# Antibody variants against the bacterial toxin RelG

The chosen site on the bacterial toxin RelG posed a problem of mixed chemistry. Its largely helical surface placed isoleucines, a leucine and a tryptophan among acidic, basic and amide side chains. A binder had to cover the greasy patches while offering partners to any polar groups it cut off from water.

Target sequence: MVLYKILWKKSAEKDLKNIPHKLINRIIEVIDSLSKNPLPPRVRKITGSVNLYRLRIGDYRIIYEVNSNIKNVMIIYIRNRKDVYK

Starting antibody Fv: VH: QVQLVESGGGVVRPGRSLRLSCAASGFTLSDYAMNWVRQAPGKGLEWVAYISAYLDVTYYRDSVKGRFTISRDDSKNTLYLQMNSLRTEDTAVYYCARMDSYINPSGQYLKPLGVWGLGTTVTVSS VL: DIVMTQSPLSLSVTPGEPASISCRSSQSLLYIFGLNYLDWYLQKPGHSPQLLIYLVSNRGSGVPDRFSGSGSGTEYTLKISRVEAEDVGVYYCMQTLLPLPTFGQGTKLEIK

Modelled complex:
Amino acid sequence: MVLYKILWKKSAEKDLKNIPHKLINRIIEVIDSLSKNPLPPRVRKITGSVNLYRLRIGDYRIIYEVNSNIKNVMIIYIRNRKDVYK
Amino acid sequence: QVQLVESGGGVVRPGRSLRLSCAASGFTLSDYAMNWVRQAPGKGLEWVAYISAYLDVTYYRDSVKGRFTISRDDSKNTLYLQMNSLRTEDTAVYYCARMDSYINPSGQYLKPLGVWGLGTTVTVSS
Amino acid sequence: DIVMTQSPLSLSVTPGEPASISCRSSQSLLYIFGLNYLDWYLQKPGHSPQLLIYLVSNRGSGVPDRFSGSGSGTEYTLKISRVEAEDVGVYYCMQTLLPLPTFGQGTKLEIK
């Protein structure tokens, strides 16, 4: 039954501008699908977090928070794997 | 040239099945979310079903859930709508439509139904 | 589900006169980048629907500048400054906020 509301941190919105146009459509569609299933196959919970999750699409990671009580998904950031290890 | 052509419509009695096809040319079907939209005679547009480009996530309007199945065959570049247990209220012209999700050069996110087929007519009557 | 409600459902206009069509959504369409995700489609008689206006106020390719859109939140308006014979057809608003698009009921525009 349940559709989650997709919310975005401002930093995540800015991250979209740095993603190649071909890949951005795939990333946005995957994020939109989180409204139906916030925990899709291949999702990983961030170790040591309460409710943060990671998805990989190509060389990019999508980090997001799930609040199942209020049915919200908050997109935290979308970054290239190499930029995460700075 | 980008094109969508529907087929498989016809006249059937209630309770029967039909399978609609939507052949895509000029683009790779699996790169786009696809929709079926219908229009009953003299009535407005009504969304029916959606399939995502990636992960094959599907959505259905409540009145067709459990009876209709959207799918695609990437090797044939073709979208399908399997319609089972047809009812008279399913009588409509059925369109397939491509959802063009992208961020344009101005930084605006867009999700228009940018490419529509010509439609195929389904008539369900006793 | 987001319910889209159009008014009027039918409109008869003298050529050269303005027309205005309203669309109301059951919830705000505000989303990423501070934009409202509301499009307008025109279906001319005997044709498939075609994109007219996207993201409230942006004209699609080849759409004359006599068409304009405005609104935010839950209230939206399509205006035609001077109606021409080629503008006959049914106008639909559609939300694009969720993966599930939903349409208004349509507004039939006719020439007097």

Every structure here was computed, and every effect on binding was judged from a model's assessment of the predicted interface rather than measured. Antibody residues carry the prefix H: or L: for the heavy or light chain, and target residues have no prefix. Numbering runs sequentially along each chain instead of following an antibody scheme.

In the starting model, CDR-H2 lay along the target helix from R26 to K36, CDR-H3 reached from H21 to D32, and CDR-L1 covered I6, W8, E13, L16 and K17. Each design was made from, and compared with, the best one up to that point, called the baseline.

Design 1. Y to F at position H:54 and S to K at position H:101 together left the ranking about level. In CDR-H2, the phenylalanine kept the tyrosine's contacts with R26 and E29 and added N25, but lost a backbone hydrogen bond to E29. In CDR-H3, the lysine retained the backbone bond to N25 and formed salt bridges with E29 and D32, while elsewhere H:V57 left S33. Gains and losses may have cancelled, and the start remained the baseline.

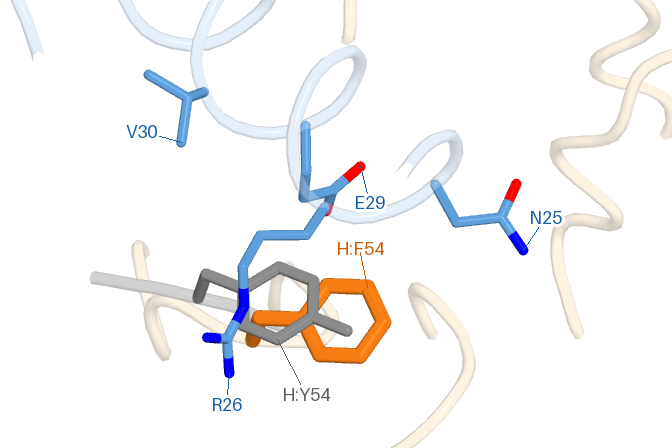
Y to F at position H:54 is shown near N25, R26, E29 and V30, with the old side chain gray, the new one orange and the target's residues blue. In every panel, a dashed line is a polar contact in that particular model; only those that persist from model to model count as bonds in the text.

Design 2. With Y to M at position L:31, predicted affinity fell sharply. This CDR-L1 tyrosine had rested against I6 and W8 and hydrogen-bonded to W8. The variant could not be placed reliably on the target, but methionine's lack of both a flat ring and a hydroxyl offered a likely reason.

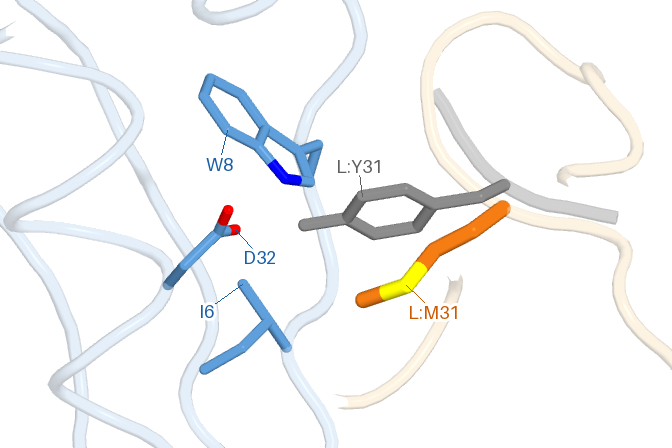
Y to M at position L:31 is overlaid on the earlier design's pose beside I6, W8 and D32.

Design 3. Two CDR-H2 edits, Y to L at position H:54 and T to I at position H:58, gave a design that ranked lower. The tyrosine had lain against R26 and E29, and the threonine had made a backbone hydrogen bond to K36. Leucine may have covered those long side chains less well than a ring, but the new pose was uncertain and either edit could have been responsible.

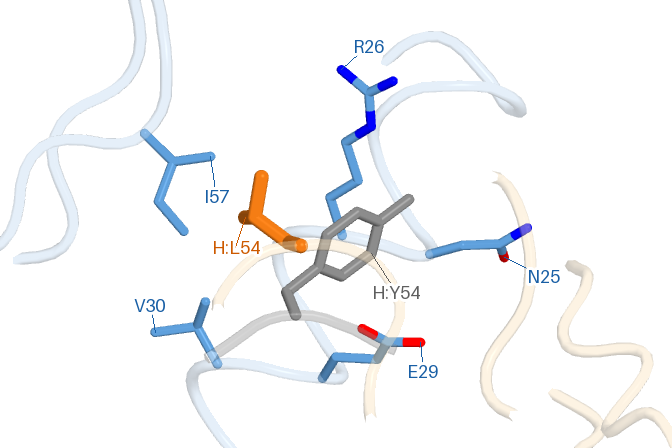
Y to L at position H:54 appears with N25, R26, E29 and V30.

Design 4. Combining V to I at position H:57, Y to H at position H:109 and I to R at position L:32 produced what was expected to be a much weaker binder. The original residues had touched S33, I28, and W8 with E13, respectively. No dependable pose emerged. Putting more polar side chains beside I28 and W8 plausibly cost hydrophobic contact, though the three effects could not be separated.

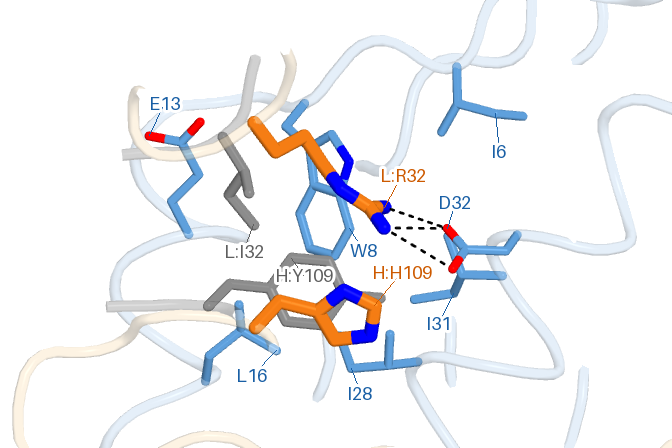
I to R at position L:32 and Y to H at position H:109 are drawn with W8, E13, L16, I28 and D32.

Design 5. After A to R at position H:53 and I to Y at position L:32, the design ranked far lower. The alanine had made a backbone hydrogen bond to E29, and the isoleucine had fitted against W8 and E13. Both replacements were bulkier, so crowding was possible, but the modelled complex was too uncertain to show it.

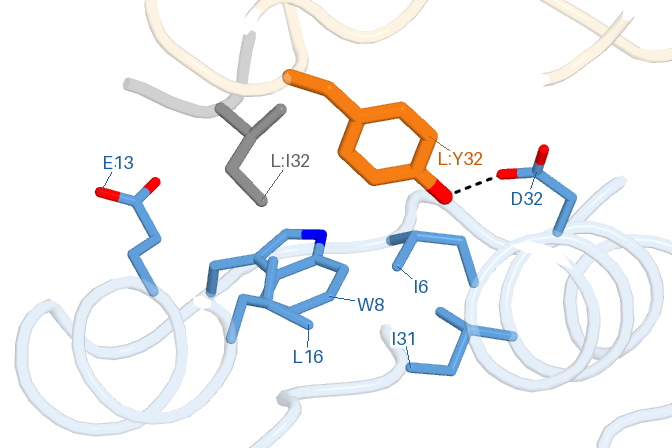
I to Y at position L:32 is shown among I6, W8, E13 and L16.

Design 6. The single edit Y to V at position H:59 lowered predicted affinity. This CDR-H2 tyrosine had leaned on K36, and aromatic rings suit both the long hydrocarbon stem and the charged tip of lysine. Valine was probably too short to do the same, although there was no trustworthy pose to check.

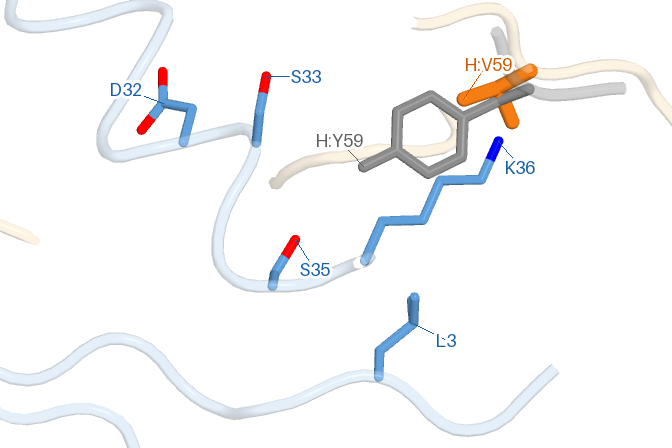
Y to V at position H:59 appears with L3, S33, S35 and K36.

Design 7. Y to G at position H:59, Y to W at position H:109 and Y to R at position L:31 came together, and predicted affinity fell steeply. The three tyrosines had met K36, I28, and I6 with W8, and their replacements could not be located with confidence. The result agreed with the earlier single edits at H:59 and L:31, so it said little about the tryptophan.

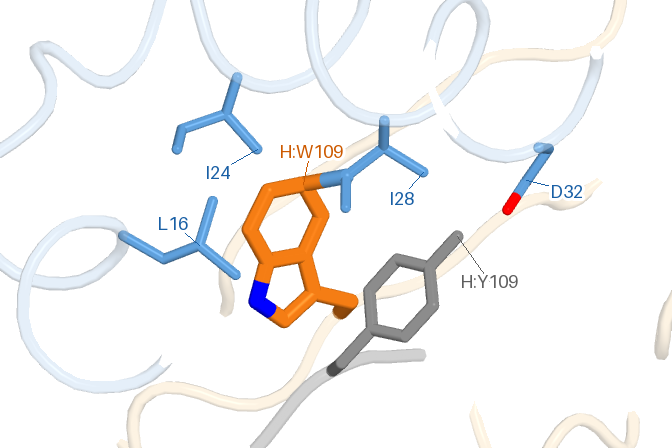
Y to W at position H:109 is drawn with L16, I24, I28 and D32.

Design 8. With L to V at position H:55, the design ranked higher. Leucine had touched only V30, whereas valine met E29, V30 and S33 and made a backbone hydrogen bond to E29. Nearby, H:Y54 gained contact with N25 and H:V57 lost S33. The shorter, beta-branched side chain may have let CDR-H2 settle closer to the helix. This design became the baseline.

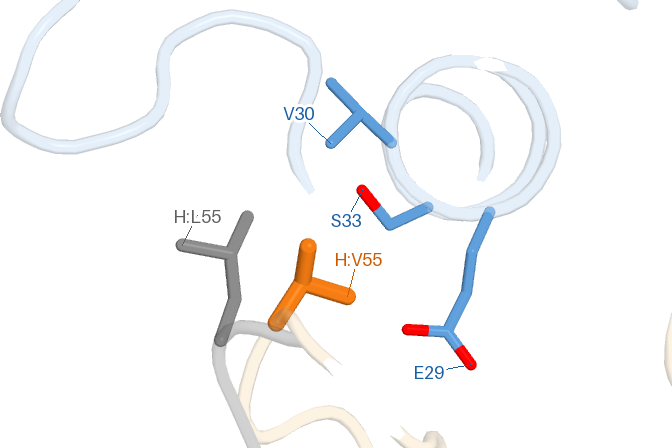
L to V at position H:55 is shown beside E29, V30 and S33.

Design 9. Y to G at position H:102, I to F at position H:103 and F to L at position L:33 were made together, and predicted affinity rose. In CDR-H3, the tyrosine had only grazed N25 and I28, so glycine gave up little. The new phenylalanine touched I24 alone, where isoleucine had also reached L16 and I28. In CDR-L1, leucine kept E13 and L16, lost K17 and made a backbone hydrogen bond to E13. Meanwhile H:Y109 gained I24 and exchanged a hydrogen bond to D32 for one to N25, and H:Y59 lost M1. A reseated CDR-H3 might explain the gain, but no edit was isolated. All three joined H:V55 in the baseline.

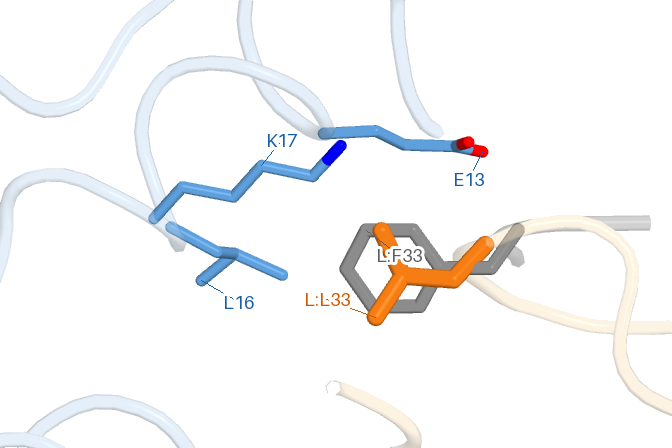
F to L at position L:33 appears with E13, L16 and K17.

Design 10. A design carrying V to P at position H:55, L to T at position L:98 and P to V at position L:99 ranked far lower. Proline, which has no backbone NH to donate, lost the valine's hydrogen bond to E29 and its contacts with E29 and V30. In CDR-L3, position L:98 made no lasting contact before or after, while L:V99 gained D32. H:Y54 also stopped packing against E29, as did H:Y109 against I24 and L:L33 against L16, suggesting a disturbance across the interface.

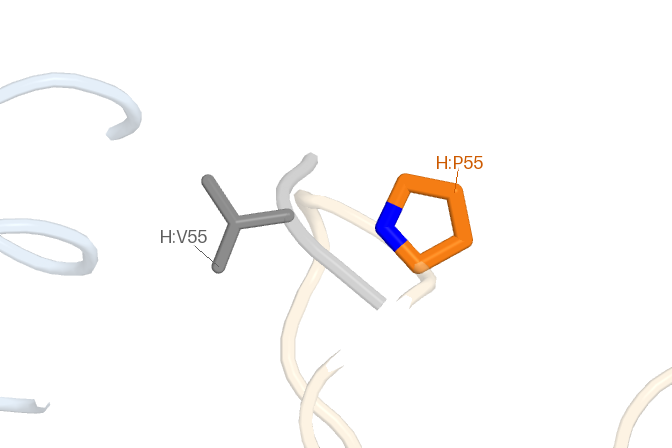
V to P at position H:55 is shown with the old binder overlaid on the new pose and no target residue near enough to draw.

Design 11. When Y to F at position H:54 accompanied V to P at position H:55 and L to T at position L:98, predicted affinity again fell sharply. The phenylalanine kept R26 and the backbone bond to E29 but no longer lay against E29, and the proline retained only V30. New contacts from H:V57 to S33, L:P99 to D32 and L:L100 to L3 came with lost packing of H:Y109 on I24 and L:L33 on E13. Proline was the natural suspect, but both designs containing it also carried L:T98.

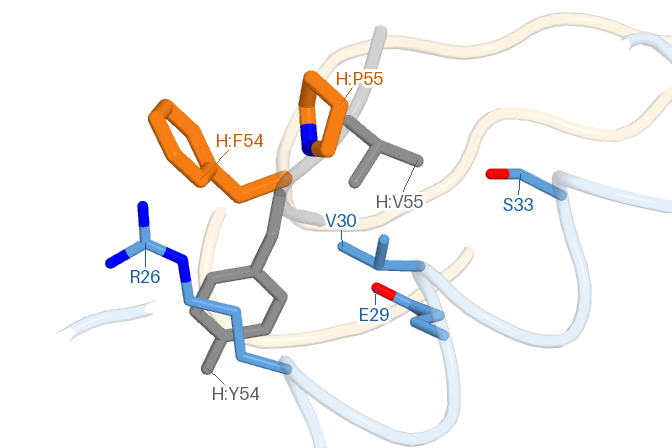
Y to F at position H:54 and V to P at position H:55 are drawn with R26, E29, V30 and S33.

Design 12. With S to H at position H:101 and P to V at position L:99, the design was expected to be a weaker binder. Histidine preserved the backbone hydrogen bond to N25 and added packing there, and valine reached D32, which the baseline's proline did not steadily touch. However, H:Y109 lost I24 and L:L33 lost its packing against E13. The local gains may have come at the expense of fit elsewhere.

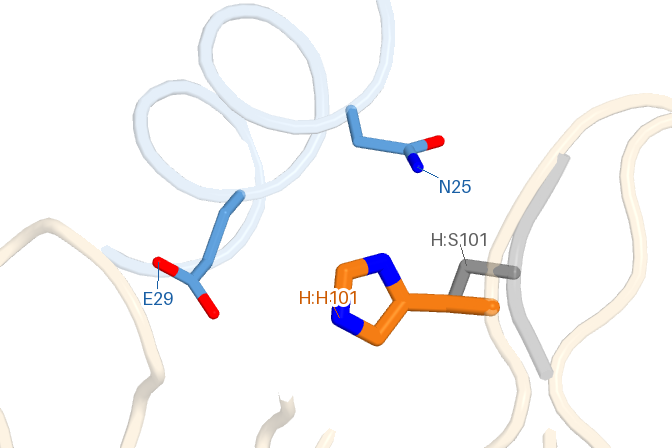
S to H at position H:101 is shown near N25 and E29.

Design 13. The edits Y to F at position H:54, G to V at position H:102 and Y to H at position H:109 lowered the ranking. Phenylalanine added contact with N25, and valine, like glycine, merely brushed that residue. Histidine kept I28 but lost the tyrosine's contact with I24 and hydrogen bond to N25, making its shorter reach a plausible cause. In the light chain, L:I32 gained E13 and L:L33 lost L16.

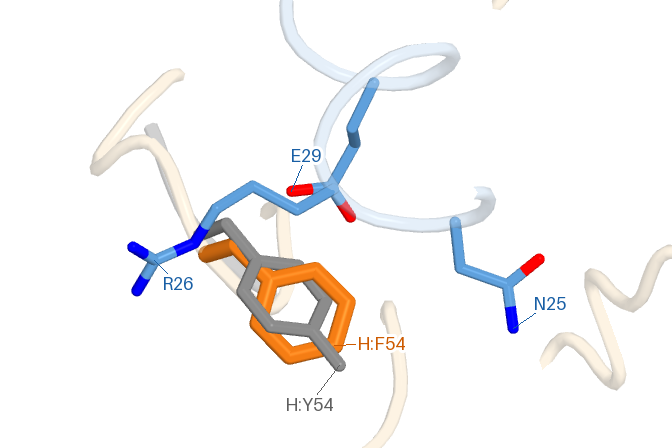
Y to F at position H:54 appears with N25, R26 and E29.

Design 14. Pairing Y to R at position H:109 with P to L at position L:99 brought a large fall in predicted affinity. Arginine stayed on I28 and formed a salt bridge with D32, but gave up I24 and the hydrogen bond to N25. The leucine also reached D32. H:G102 gained a backbone bond to N25 and L:I32 gained E13, while L:Y31 lost I6. Charged groups pay to shed water, so the salt bridge may have been a poor trade for the tyrosine's contacts, though the leucine could also have contributed.

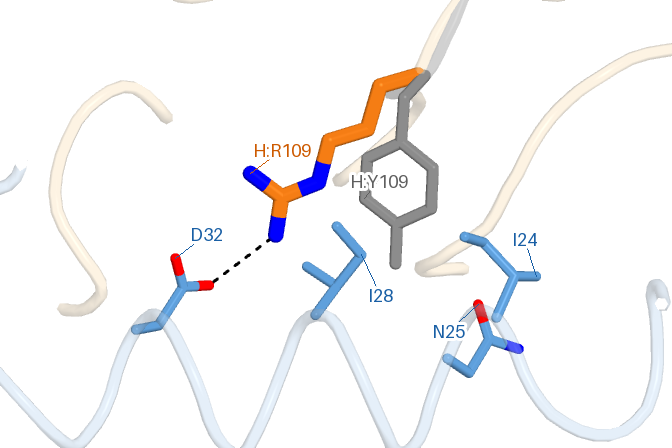
Y to R at position H:109 is drawn with I24, N25, I28 and D32.

Design 15. V to M at position H:55, V to L at position H:57 and F to Y at position H:103 gave a design that ranked lower. Methionine reproduced the valine's interactions with E29 and V30, and leucine firmed up a marginal contact with S33. Tyrosine kept I24 while adding H21 and a hydrogen bond to the backbone of L16. These contacts did not explain the decline.

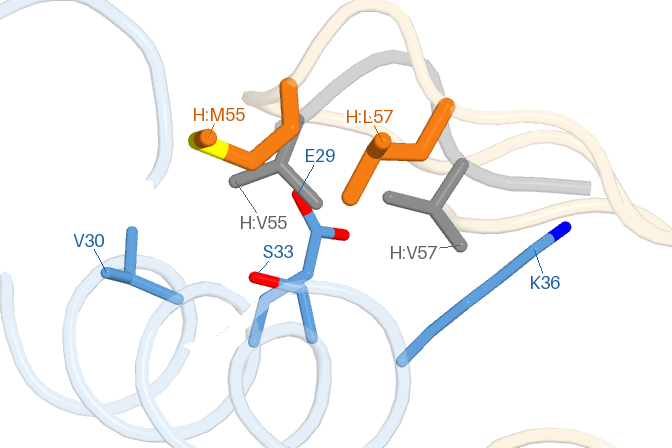
V to M at position H:55 and V to L at position H:57 are shown with E29, V30, S33 and K36.

Design 16. On its own, Y to F at position L:31 yielded what was expected to be a far weaker binder. Only a hydroxyl was removed, and the ring still met W8, but the hydrogen bond to W8 and the contact with I6 disappeared. The salt bridge from H:K111 to D32 went too, although H:Y59 gained a hydrogen bond to S35. Taken with design 2, this suggested that hydrophobic bulk was insufficient here and that the hydroxyl helped organize its surroundings.

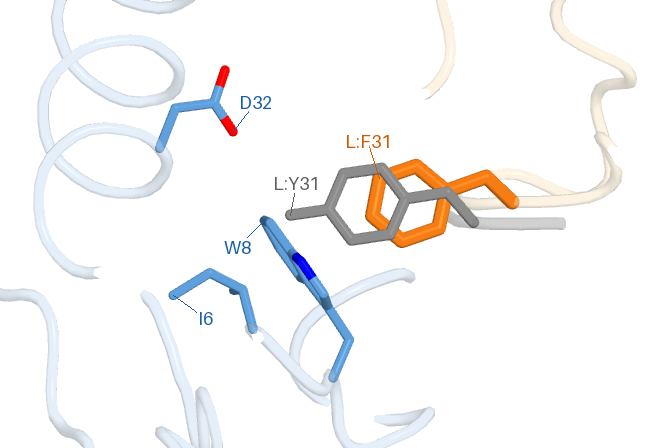
Y to F at position L:31 appears beside I6, W8 and D32.

Design 17. Following F to M at position H:103, L to N at position L:33 and L to K at position L:98, the design ranked far lower. H:F103 had covered I24, L:L33 had engaged E13 and L16, and L:L98 had had no stable partner on the target. Polar asparagine may have been a poor neighbor for L16, but without a reliable pose the cause stayed open.

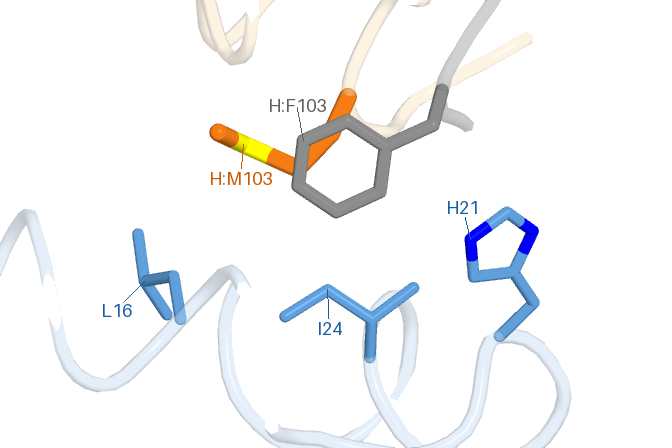
F to M at position H:103 is drawn with L16, H21 and I24.

Design 18. With S to A at position H:52 and P to I at position H:112, predicted affinity rose. In CDR-H2, alanine sat against E29 just as serine had, and in CDR-H3 neither residue at H:112 held a steady contact with the target. The contacts left the gain unexplained, though a change in loop shape or internal packing was possible. Both edits entered the baseline.

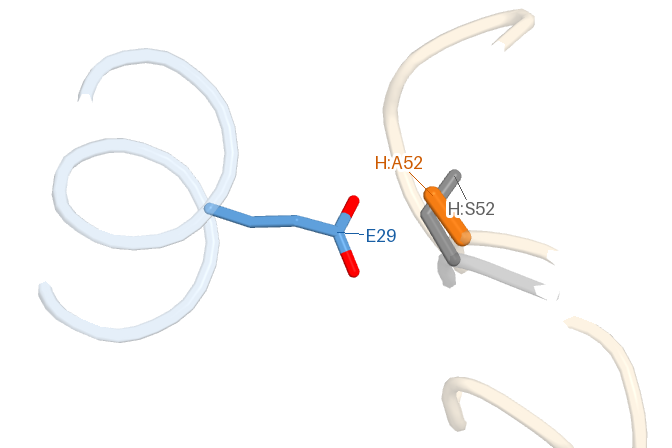
S to A at position H:52 is shown next to E29.

Design 18 was the best overall, ranking far higher than the start and having a confidently predicted interface. It carried six changed residues: H:A52, H:V55, H:G102, H:F103, H:I112 and L:L33.

Final sequence: VH: QVQLVESGGGVVRPGRSLRLSCAASGFTLSDYAMNWVRQAPGKGLEWVAYIAAYVDVTYYRDSVKGRFTISRDDSKNTLYLQMNSLRTEDTAVYYCARMDSGFNPSGQYLKILGVWGLGTTVTVSS VL: DIVMTQSPLSLSVTPGEPASISCRSSQSLLYILGLNYLDWYLQKPGHSPQLLIYLVSNRGSGVPDRFSGSGSGTEYTLKISRVEAEDVGVYYCMQTLLPLPTFGQGTKLEIK

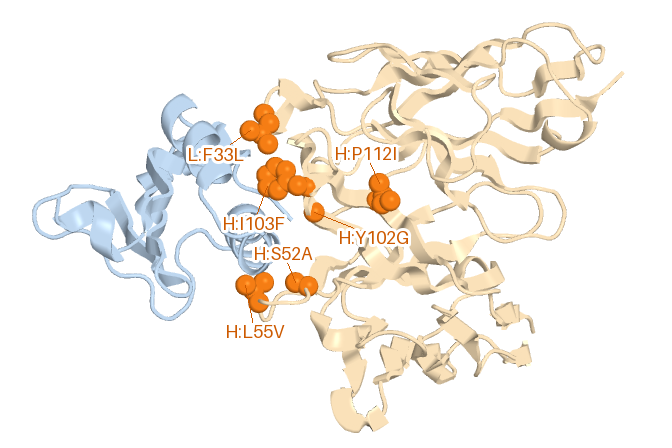
The whole final complex is shown with the target pale blue, the binder pale orange and the side chains that differ from the start as orange spheres.

The predictions favored a binder that paired hydrophobic coverage with well-placed hydrogen bonds. The clearest preference was for tyrosine at L:31, which lay against I6 and W8 and, in the final model, hydrogen-bonded to W8 and D32. Single edits also supported tyrosine at H:59 beside K36 and a compact valine at H:55, where H:53 to H:55 held E29 through backbone hydrogen bonds. Combined edits gave less direct support for tyrosine at H:109 across I24, N25 and I28, phenylalanine at H:103 on I24, aliphatic residues at L:32 and L:33 by W8 and L16, and small residues at H:52 and H:102. H:K111, never edited, supplied the positive charge opposite D32.

The predictions disfavored losing the hydroxyl at L:31 or shortening H:59 to valine. With the caution due to grouped edits, they also argued against proline at H:55, replacing H:Y109, bulky or polar substitutes at L:32 and L:33, and changes at L:98 or L:99. Extra contacts and salt bridges did not reliably raise predicted affinity, particularly when existing packing or hydrogen bonds were lost in exchange.